# Designing an antibody against an archaeal DUF4258 protein

A leucine on one of the target's helices, held between two heavy-chain loops, is the landmark of this site. The target is an archaeal DUF4258 domain-containing protein, possibly just one domain of it, and the binder is an antibody Fv.

Target: MEIIYDSHASGRLAERADQLGISIDDALGRVKETLLLGNVSKSKRSRRNLVYCKYFHDNTSFFVVCKRRGRRILIKTVIIKEGRE

Starting design: VH: DVQLQESGPSLVKPSQTLSLTCSVTGDSVSSDPWSWIRKFPGNRLEYMGFVNPEGRKNYNPSLKSRISITRDTSKNQYYLDLNSVTTEDTATYYCANLDYYYWGQGTLVTVSA VL: DIVLTQSPATLSVTPGNSVSLSCRASQSVWNGLHWYQQKSHESPRLLIKYASVRLSGIPSRFSGSGSGTDFTLSINSVETEDFGMYFCQQLGLDTITFGGGTKLEIK

In silico complex, binder last:
């Protein structure tokens, strides 16, 4: 299984995680955990994109917008919100 | 603070269904994914499955169709049912949240004739 | 199936000395590896997540390293409260499995 970030997605993830006090290693791990254990739905904006969502005990939610192609997952964006949902 | 407490029988006969309850305080069972893990004699740990807030379930393939994990939000509890048990199902059973940050104390279930 | 092999099975150490515990995965799990401590008569306690991220409240003498298939939990200056079982757990995209454990005991 290969996880690939869109050209600026990892940089934007690092910036948002830093704002919330989450290290980049922690944030990258949570993206993978969200892909494994999170709820999945199709994106409202593009039905070819999937949205994985998982809540974490430090009161943050990760939304991983991605495109799946075989054993490869392209991360389009990661949204981190405080609170559930 | 979140606390988890397992309850259920300590002795189950082979071929019966093992049924356990996890009581959760300090958080809602409808708000987090909750899981069951067991520890065999000899200290081997095995993930059993989880249920998430939307009702999605994930089960360890080794338990095949024997396992069911359900919840009751009005009681703030979730449950393990393991069908057709054998002596190989003797273990300490833990409930835990899916981050594995909170664990129950564990309950030993012996499967014996 | 991803198998986690922990070594050594038992590690004897004098308090104050440092130790390293090994966990090897049969195929790459990237950084999806967690470390747990379980003392006698207690539930497992998560120490390190995602190979290297120490949880809040875990003493700084615990650290994790590695990626892919080879992972290490290091304990600098072991204290008497550290003796017990240590388990690794992988979080692959398909499965969740645990290693067989390393017993850390007093020399």
């Amino acid at each position: 299984m290969e996880i690939i970030y869109d050209s600026h997605a990892s940089g934007r993830l690092a910036e948002r995680a830093d704002q919330l006090g989450i290290s980049i290693d922690d944030a990258l791990g949570r993206v993978k955990e969200t892909l494994l254990l999170g709820n999945v739905s199709k994106s409202k904006r593009s039905r070819r994109n999937l949205v994985y969502c998982k809540y974490f005990h430090d009161n943050t939610s990760f939304f991983v917008v991605c495109k799946r192609r075989g054993r490869r997952i392209l991360i389009k964006t990661v949204i981190i919100k405080e609170g559930r949902e | 603070d979140v606390q988890l407490q397992e309850s259920g029988p300590s002795l189950v006969k082979p071929s019966q269904t093992l049924s356990l309850t996890c009581s959760v305080t300090g958080d809602s069972v409808s708000s987090d994914p909750w899981s069951w893990i067991r520890k065999f004699p000899g200290n081997r740990l095995e993930y059993m499955g989880f249920v998430n807030p939307e009702g999605r379930k994930n089960y360890n393939p080794s338990l095949k169709s024997r396992i069911s994990i359900t919840r009751d939000t009005s009681k703030n509890q979730y449950y393990l049912d393991l069908n057709s048990v054998t002596t190989e199902d003797t273990a300490t059973y833990y409930c835990a949240n899916l981050d594995y940050y909170y664990w129950g104390q564990g309950t030993l279930v012996t499967v014996s004739a | 199936d991803i198998v986690l092999t922990q070594s050594p099975a038992t590690l004897s150490v004098t308090p104050g000395n440092s130790v390293s515990l090994s966990c090897r995965a049969s195929q790459s799990v990237w950084n999806g590896l967690h470390w747990y401590q379980q003392k006698s008569h207690e539930s497992p306690r998560l120490l390190i997540k995602y190979a290297s991220v120490r949880l809040s409240g875990i003493p700084s003498r615990f650290s994790g390293s590695g990626s892919g298939t080879d992972f290490t939990l290091s304990i600098n200056s072991v204290e008497t409260e550290d003796f017990g079982m240590y388990f690794c757990q992988q979080l692959g995209l398909d499965t969740i499995t645990f290693g067989g454990g390393t017993k850390l005991e007093i020399k």

All structures and binding changes here are predictions of a computational model, not measurements. Numbering runs sequentially along each chain. Antibody residues are marked heavy or light; unmarked residues are the target's. Each round starts from, and is compared with, the best design so far.

## Round 1: light S52D and L91V

Light S52 in CDR-L2 grazes D25, and light L91 in CDR-L3 packs against E33 and L36. Changing them to aspartate and valine is predicted to weaken binding. No reliable pose emerges, but charge repulsion near D25 or valine's shorter reach could be responsible.

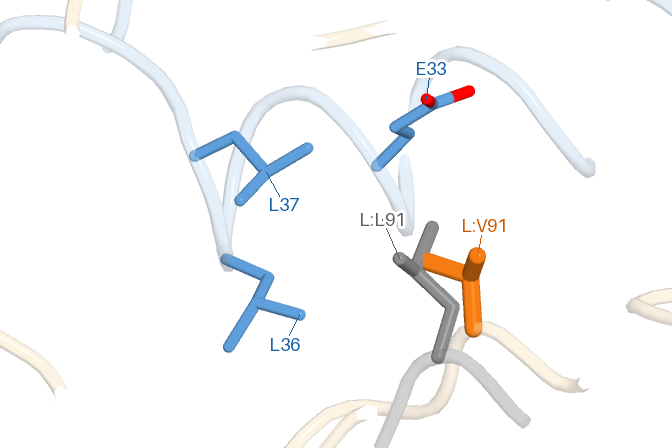
Light L91V beside target E33, L36 and L37, with the old side chain gray, the new one orange and the target blue. Each close-up shows one of several predicted models, with close polar atoms joined by dashes; a bond that most other predictions lack is treated as absent in the text.

## Round 2: heavy F50N and light G92Y

Heavy F50 in CDR-H2 rests on L37, the landmark leucine, while light G92 only brushes K32 and L36. Substituting asparagine and tyrosine gives a large predicted loss. The pose is uncertain; asparagine may uncover L37, or tyrosine may not fit.

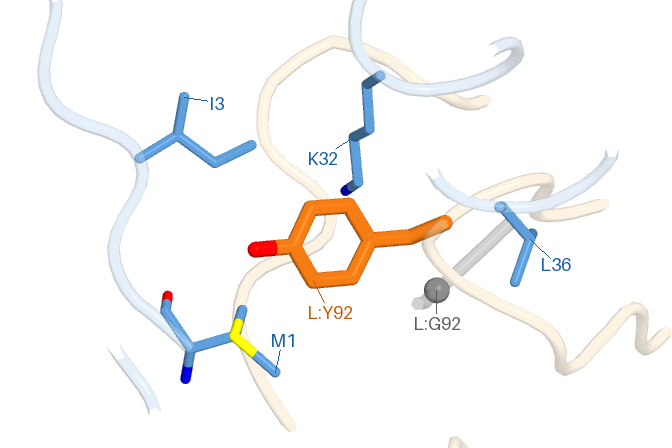
Light G92Y, overlaid on the earlier pose, with target M1, I3, K32 and L36.

## Round 3: heavy S31Q

Heavy S31 in CDR-H1 packs against R84 and hydrogen-bonds to it through the backbone. Glutamine is predicted to be neutral. Both contacts persist, suggesting little dependence on serine itself. Elsewhere, heavy D27 loses its R84 salt bridge and light S52 gains a hydrogen bond to D25.

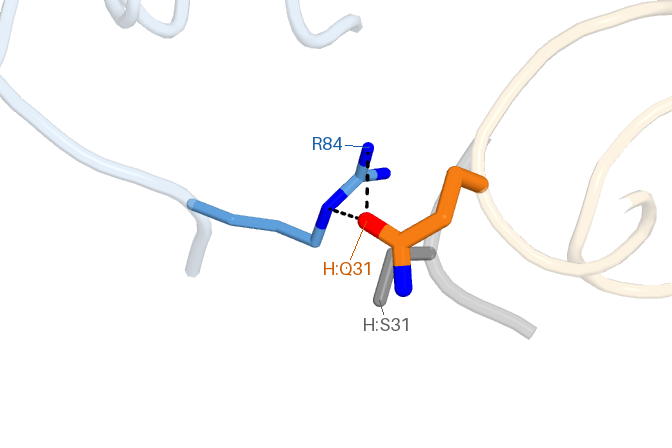
Heavy S31Q beside target R84.

## Round 4: heavy R56N, light Y50S and L91E

Heavy R56 hydrogen-bonds to the G38 backbone. Light Y50 covers D26, G29 and R30 and hydrogen-bonds to E33, which light L91 also touches. The three mutations are predicted to be strongly deleterious. No dependable pose results, though losing the ring and placing an acid beside E33 are plausible costs.

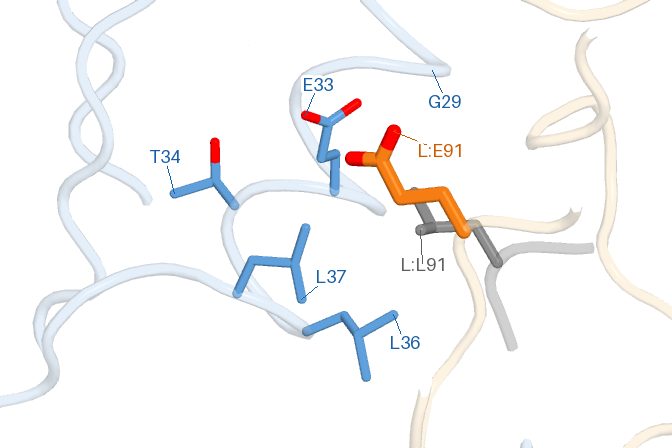
Light L91E, overlaid on the earlier pose, with target G29, E33, T34, L36 and L37.

## Round 5: light W30G

Light W30 in CDR-L1 lies against M1 and K32. Removing its side chain leaves predicted binding about the same. Glycine makes no lasting contact, so the tryptophan probably contributes little despite its size.

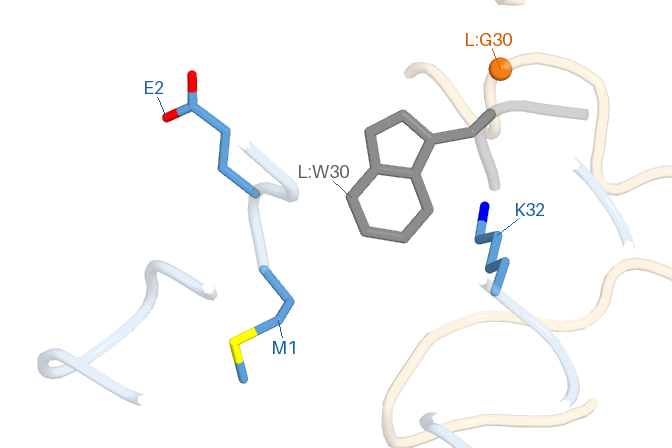
Light W30G with target M1, E2 and K32.

## Round 6: heavy R56S and L98I

Heavy R56 reaches the G38 backbone, and heavy L98 in CDR-H3 packs against L37. The serine and isoleucine variant underperforms in silico. Its placement is unresolved; serine may be too short, or isoleucine's branching may fit poorly.

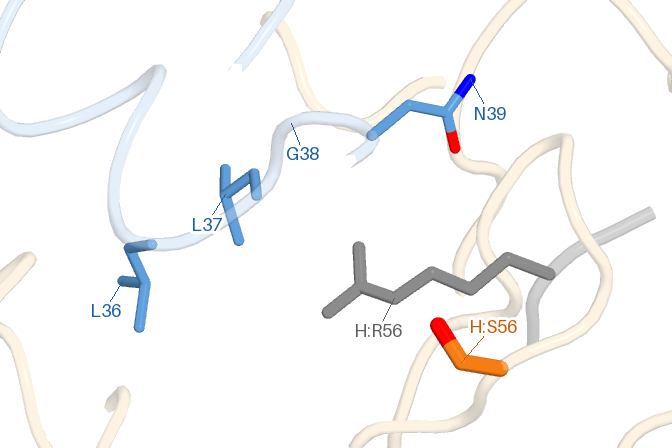
Heavy R56S with target L36, L37, G38 and N39.

## Round 7: heavy S31R, light W30D and L93V

Heavy S31 contacts R84, while light W30 and light L93 both touch M1 and K32. Together the mutations are predicted to boost binding greatly, and all three are carried forward.

Light D30 forms a salt bridge with K32, and light V93 settles against M1, I3 and I73. Heavy R31 retains the R84 contacts despite the like charge. Elsewhere, heavy F50 reaches L36 and light D94 pairs with R68, while heavy D27 releases R84. Charge pairing and better hydrophobic fit are likely contributors, but neither is tested alone.

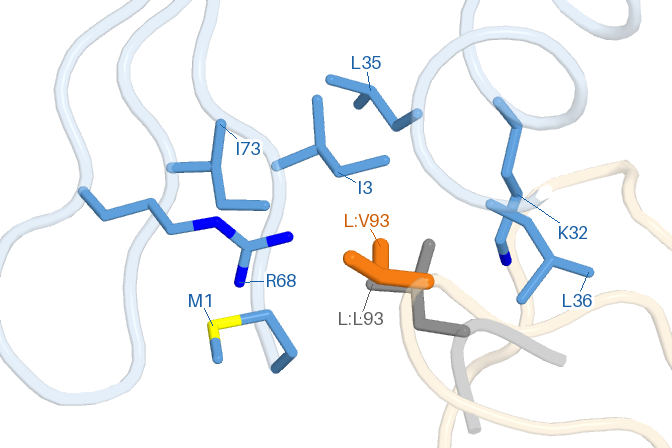
Light L93V with target M1, I3, K32, L35, L36, R68 and I73.

## Round 8: light V93L and D94E

Light V93 touches M1, I3 and I73, and light D94 pairs with R68. Lengthening both is predicted to diminish binding. Leucine trades I73 for L35, and glutamate loses the salt bridge, suggesting that the shorter pair fits better here.

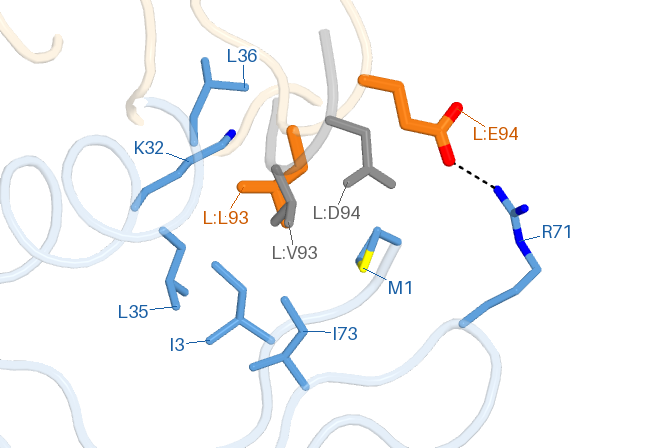
Light V93L and D94E with target M1, I3, K32, L35, L36, R71 and I73.

## Round 9: heavy R31K, D32R and L98F

Heavy R31 contacts R84, heavy D32 skims it, and heavy L98 sits on L37. This combination underperforms badly in silico. Heavy K31 loses the backbone hydrogen bond, heavy R32 meets Y55, and heavy F98 still touches L37. Added positive charge near R84 or extra bulk at L37 may be the cause.

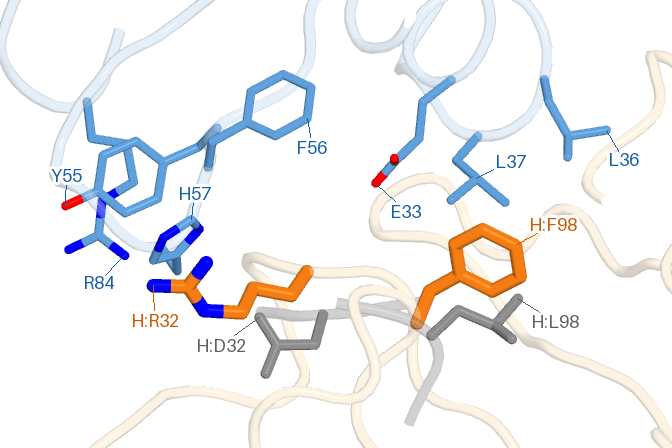
Heavy L98F and D32R with target E33, L36, L37, Y55, F56, H57 and R84.

## Round 10: heavy E54D and light L91F

Heavy E54 in CDR-H2 packs against N39. Light L91 now touches K32, E33 and L36, with a backbone hydrogen bond to K32. The pair is predicted to be beneficial, and both mutations are kept.

Heavy D54 adds backbone-mediated hydrogen bonds with N39 and V40. Light F91 keeps the same partners, although light D94 loses R68. The shorter acid may suit the target's strand, and the ring may cover the helix more fully.

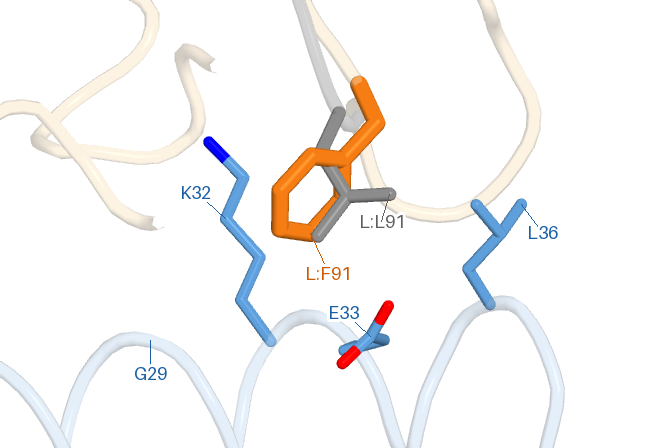
Light L91F with target G29, K32, E33 and L36.

## Round 11: light D94E

Light D94 now only grazes M1 and L36. Glutamate, tried alone this time, brings no clear predicted change. It restores the R68 salt bridge, which therefore seems to be worth little.

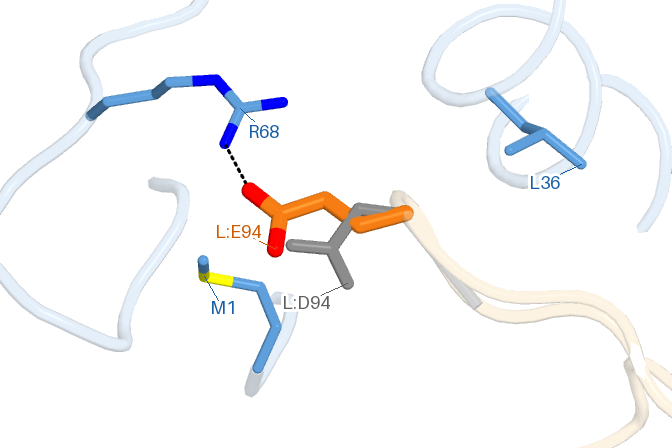
Light D94E with target M1, L36 and R68.

## Round 12: heavy N52E and D99E

Heavy N52 hydrogen-bonds to N39 and the backbone of L37 and G38. Heavy D99, near E33, pairs with K54 and hydrogen-bonds to H57. Two glutamates produce a steep predicted loss. The pose shifts, heavy E52 loses its hydrogen bonds, and heavy E99 keeps K54 but leaves H57. Unlike asparagine, glutamate cannot donate side-chain hydrogen bonds, which may matter here.

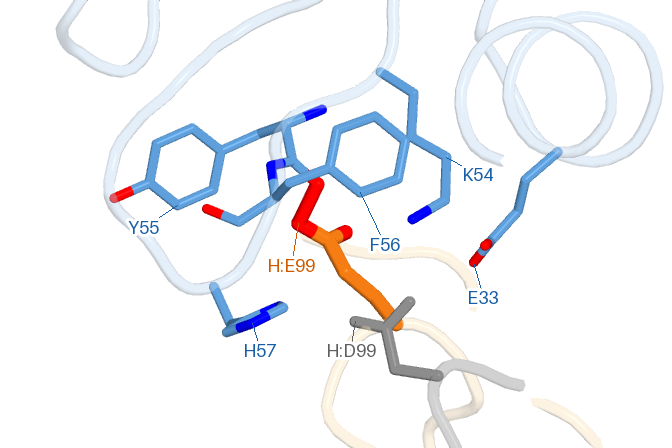
Heavy D99E with target E33, K54, Y55, F56 and H57.

## Round 13: heavy D54N, light F91L and V93L

Heavy D54 engages N39 and V40, light F91 covers K32, E33 and L36, and light V93 touches M1, I3, L35 and I73. The changes are predicted to weaken binding sharply. Heavy N54 preserves its contacts, whereas light L91 loses K32 and light L93 loses L35 and I73. That points toward the light-chain mutations, without excluding the lost charge.

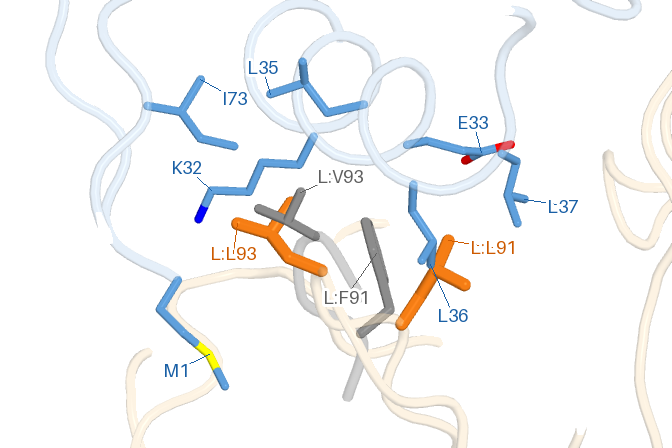
Light V93L and F91L with target M1, K32, E33, L35, L36, L37 and I73.

## Round 14: heavy D99L and light F91D

Heavy D99 engages K54 and H57, and light F91 lies across K32, E33 and L36. Leucine and aspartate are predicted to be highly deleterious. The model cannot place this variant confidently, but leucine cannot form a salt bridge and aspartate would probably repel E33.

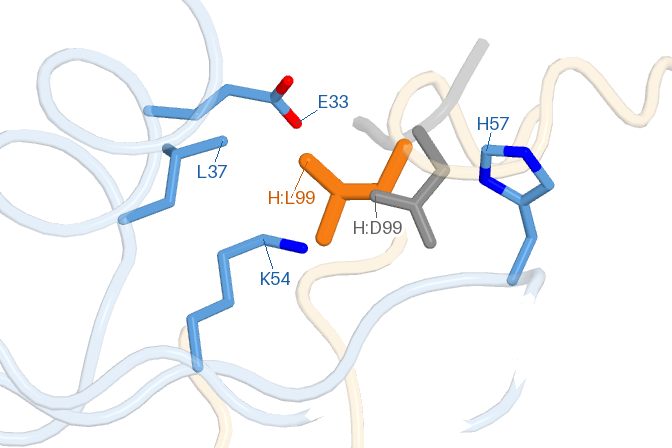
Heavy D99L with target E33, L37, K54 and H57.

## Round 15: light N31H and F91K

Light N31 hydrogen-bonds to the D25 backbone, and light F91 covers the helix around E33. Histidine and lysine give a major predicted loss. Light H31 merely packs against D25, while light K91 pairs with E33 but abandons K32 and L36. The new salt bridge apparently cannot repay the lost packing and hydrogen bonds.

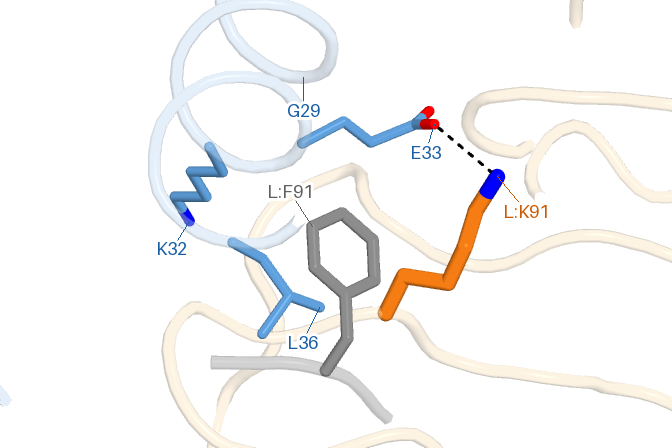
Light F91K with target G29, K32, E33 and L36.

## Round 16: heavy D27N

Heavy D27 no longer has a stable target contact. Removing its charge is predicted to be neutral. Asparagine finds no partner either, as expected at the periphery.

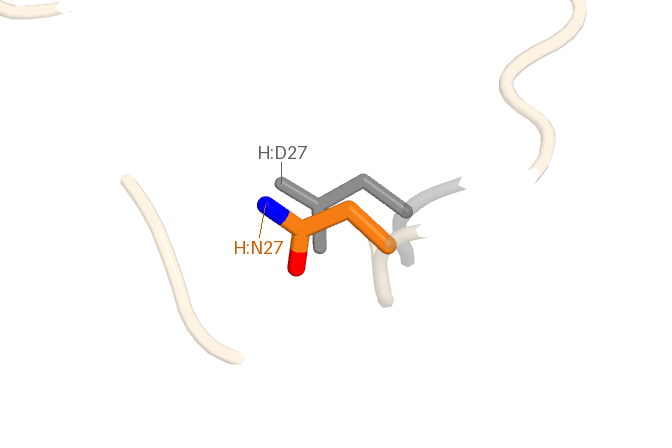
Heavy D27N, with no target residue close enough to draw.

## Round 17: heavy L98Y and light Y50M

Heavy L98 touches L37, while light Y50 spans D26, G29, R30 and E33, hydrogen-bonding to the last. These substitutions are predicted to diminish binding substantially. Heavy Y98 leaves L37 for K54, and light M50 retains only packing with G29 and E33. Reduced coverage at either position could explain the result.

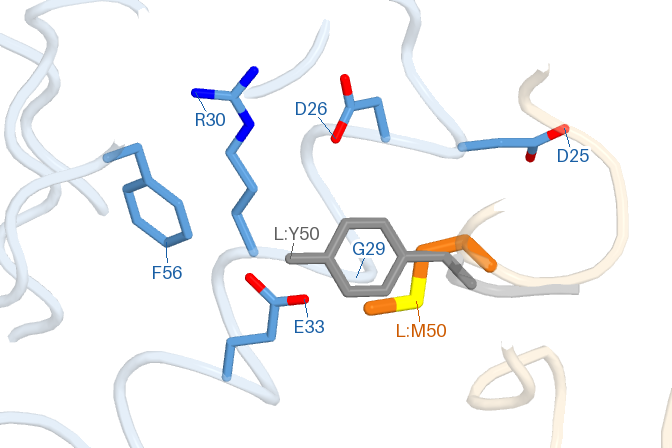
Light Y50M with target D25, D26, G29, R30, E33 and F56.

## Round 18: heavy P33V

Heavy P33 in CDR-H1 packs against L37. Valine outperforms it in silico and is adopted. It also touches L37, and heavy D32 loses a salt bridge with R84, so the contacts do not explain the gain. Valine might fit more snugly or relax the loop.

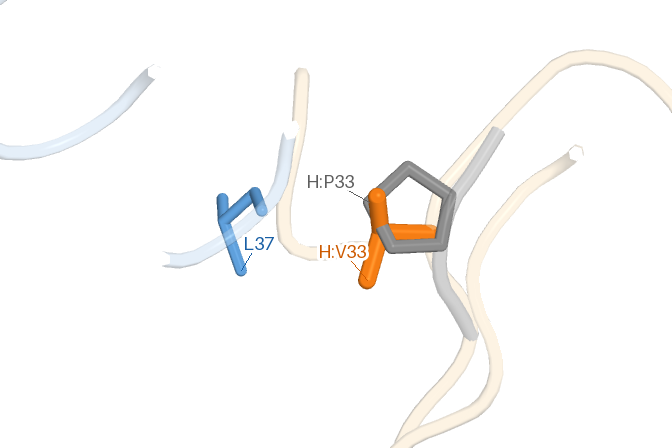
Heavy P33V beside target L37.

## The resulting design

The best design overall carries heavy S31R, P33V and E54D with light W30D, L91F and L93V. It has a confidently modelled interface and a large predicted gain over the start.

Final design: VH: DVQLQESGPSLVKPSQTLSLTCSVTGDSVSRDVWSWIRKFPGNRLEYMGFVNPDGRKNYNPSLKSRISITRDTSKNQYYLDLNSVTTEDTATYYCANLDYYYWGQGTLVTVSA VL: DIVLTQSPATLSVTPGNSVSLSCRASQSVDNGLHWYQQKSHESPRLLIKYASVRLSGIPSRFSGSGSGTDFTLSINSVETEDFGMYFCQQFGVDTITFGGGTKLEIK

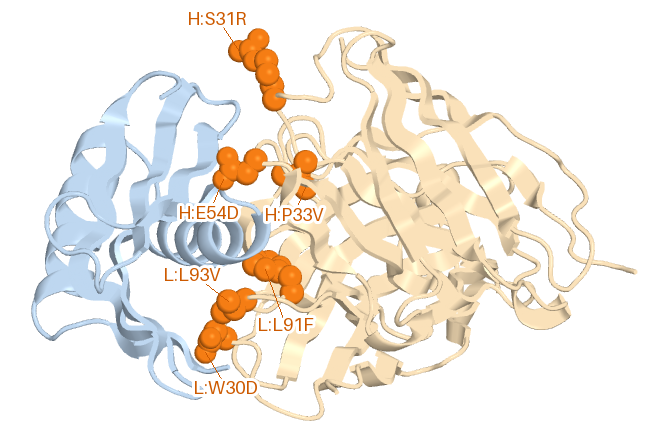
The final complex, target pale blue and binder pale orange, with side chains that differ from the start as orange spheres.

## What this target wants

Most mutations come in groups, so preferences at single positions are largely inferred. The predictions favor hydrophobic cover for L36 and L37 from heavy V33, F50 and L98 and light I96. They favor aromatics along the helix around E33, at light Y50 and F91, and compact light V93 against M1, I3 and I73.

Around that core, they favor acids facing lysines: light D30 with K32, and heavy D99 with K54. Heavy N52, D54 and R56 supply hydrogen bonds along the backbone from L36 to V40, and light N31 does so at D25.

The predictions disfavor combinations that put a small or charged residue at light 91, remove the ring at heavy or light 50, enlarge heavy 98, or return leucine to light 93. The R68 salt bridge and the charge at heavy 27 appear dispensable.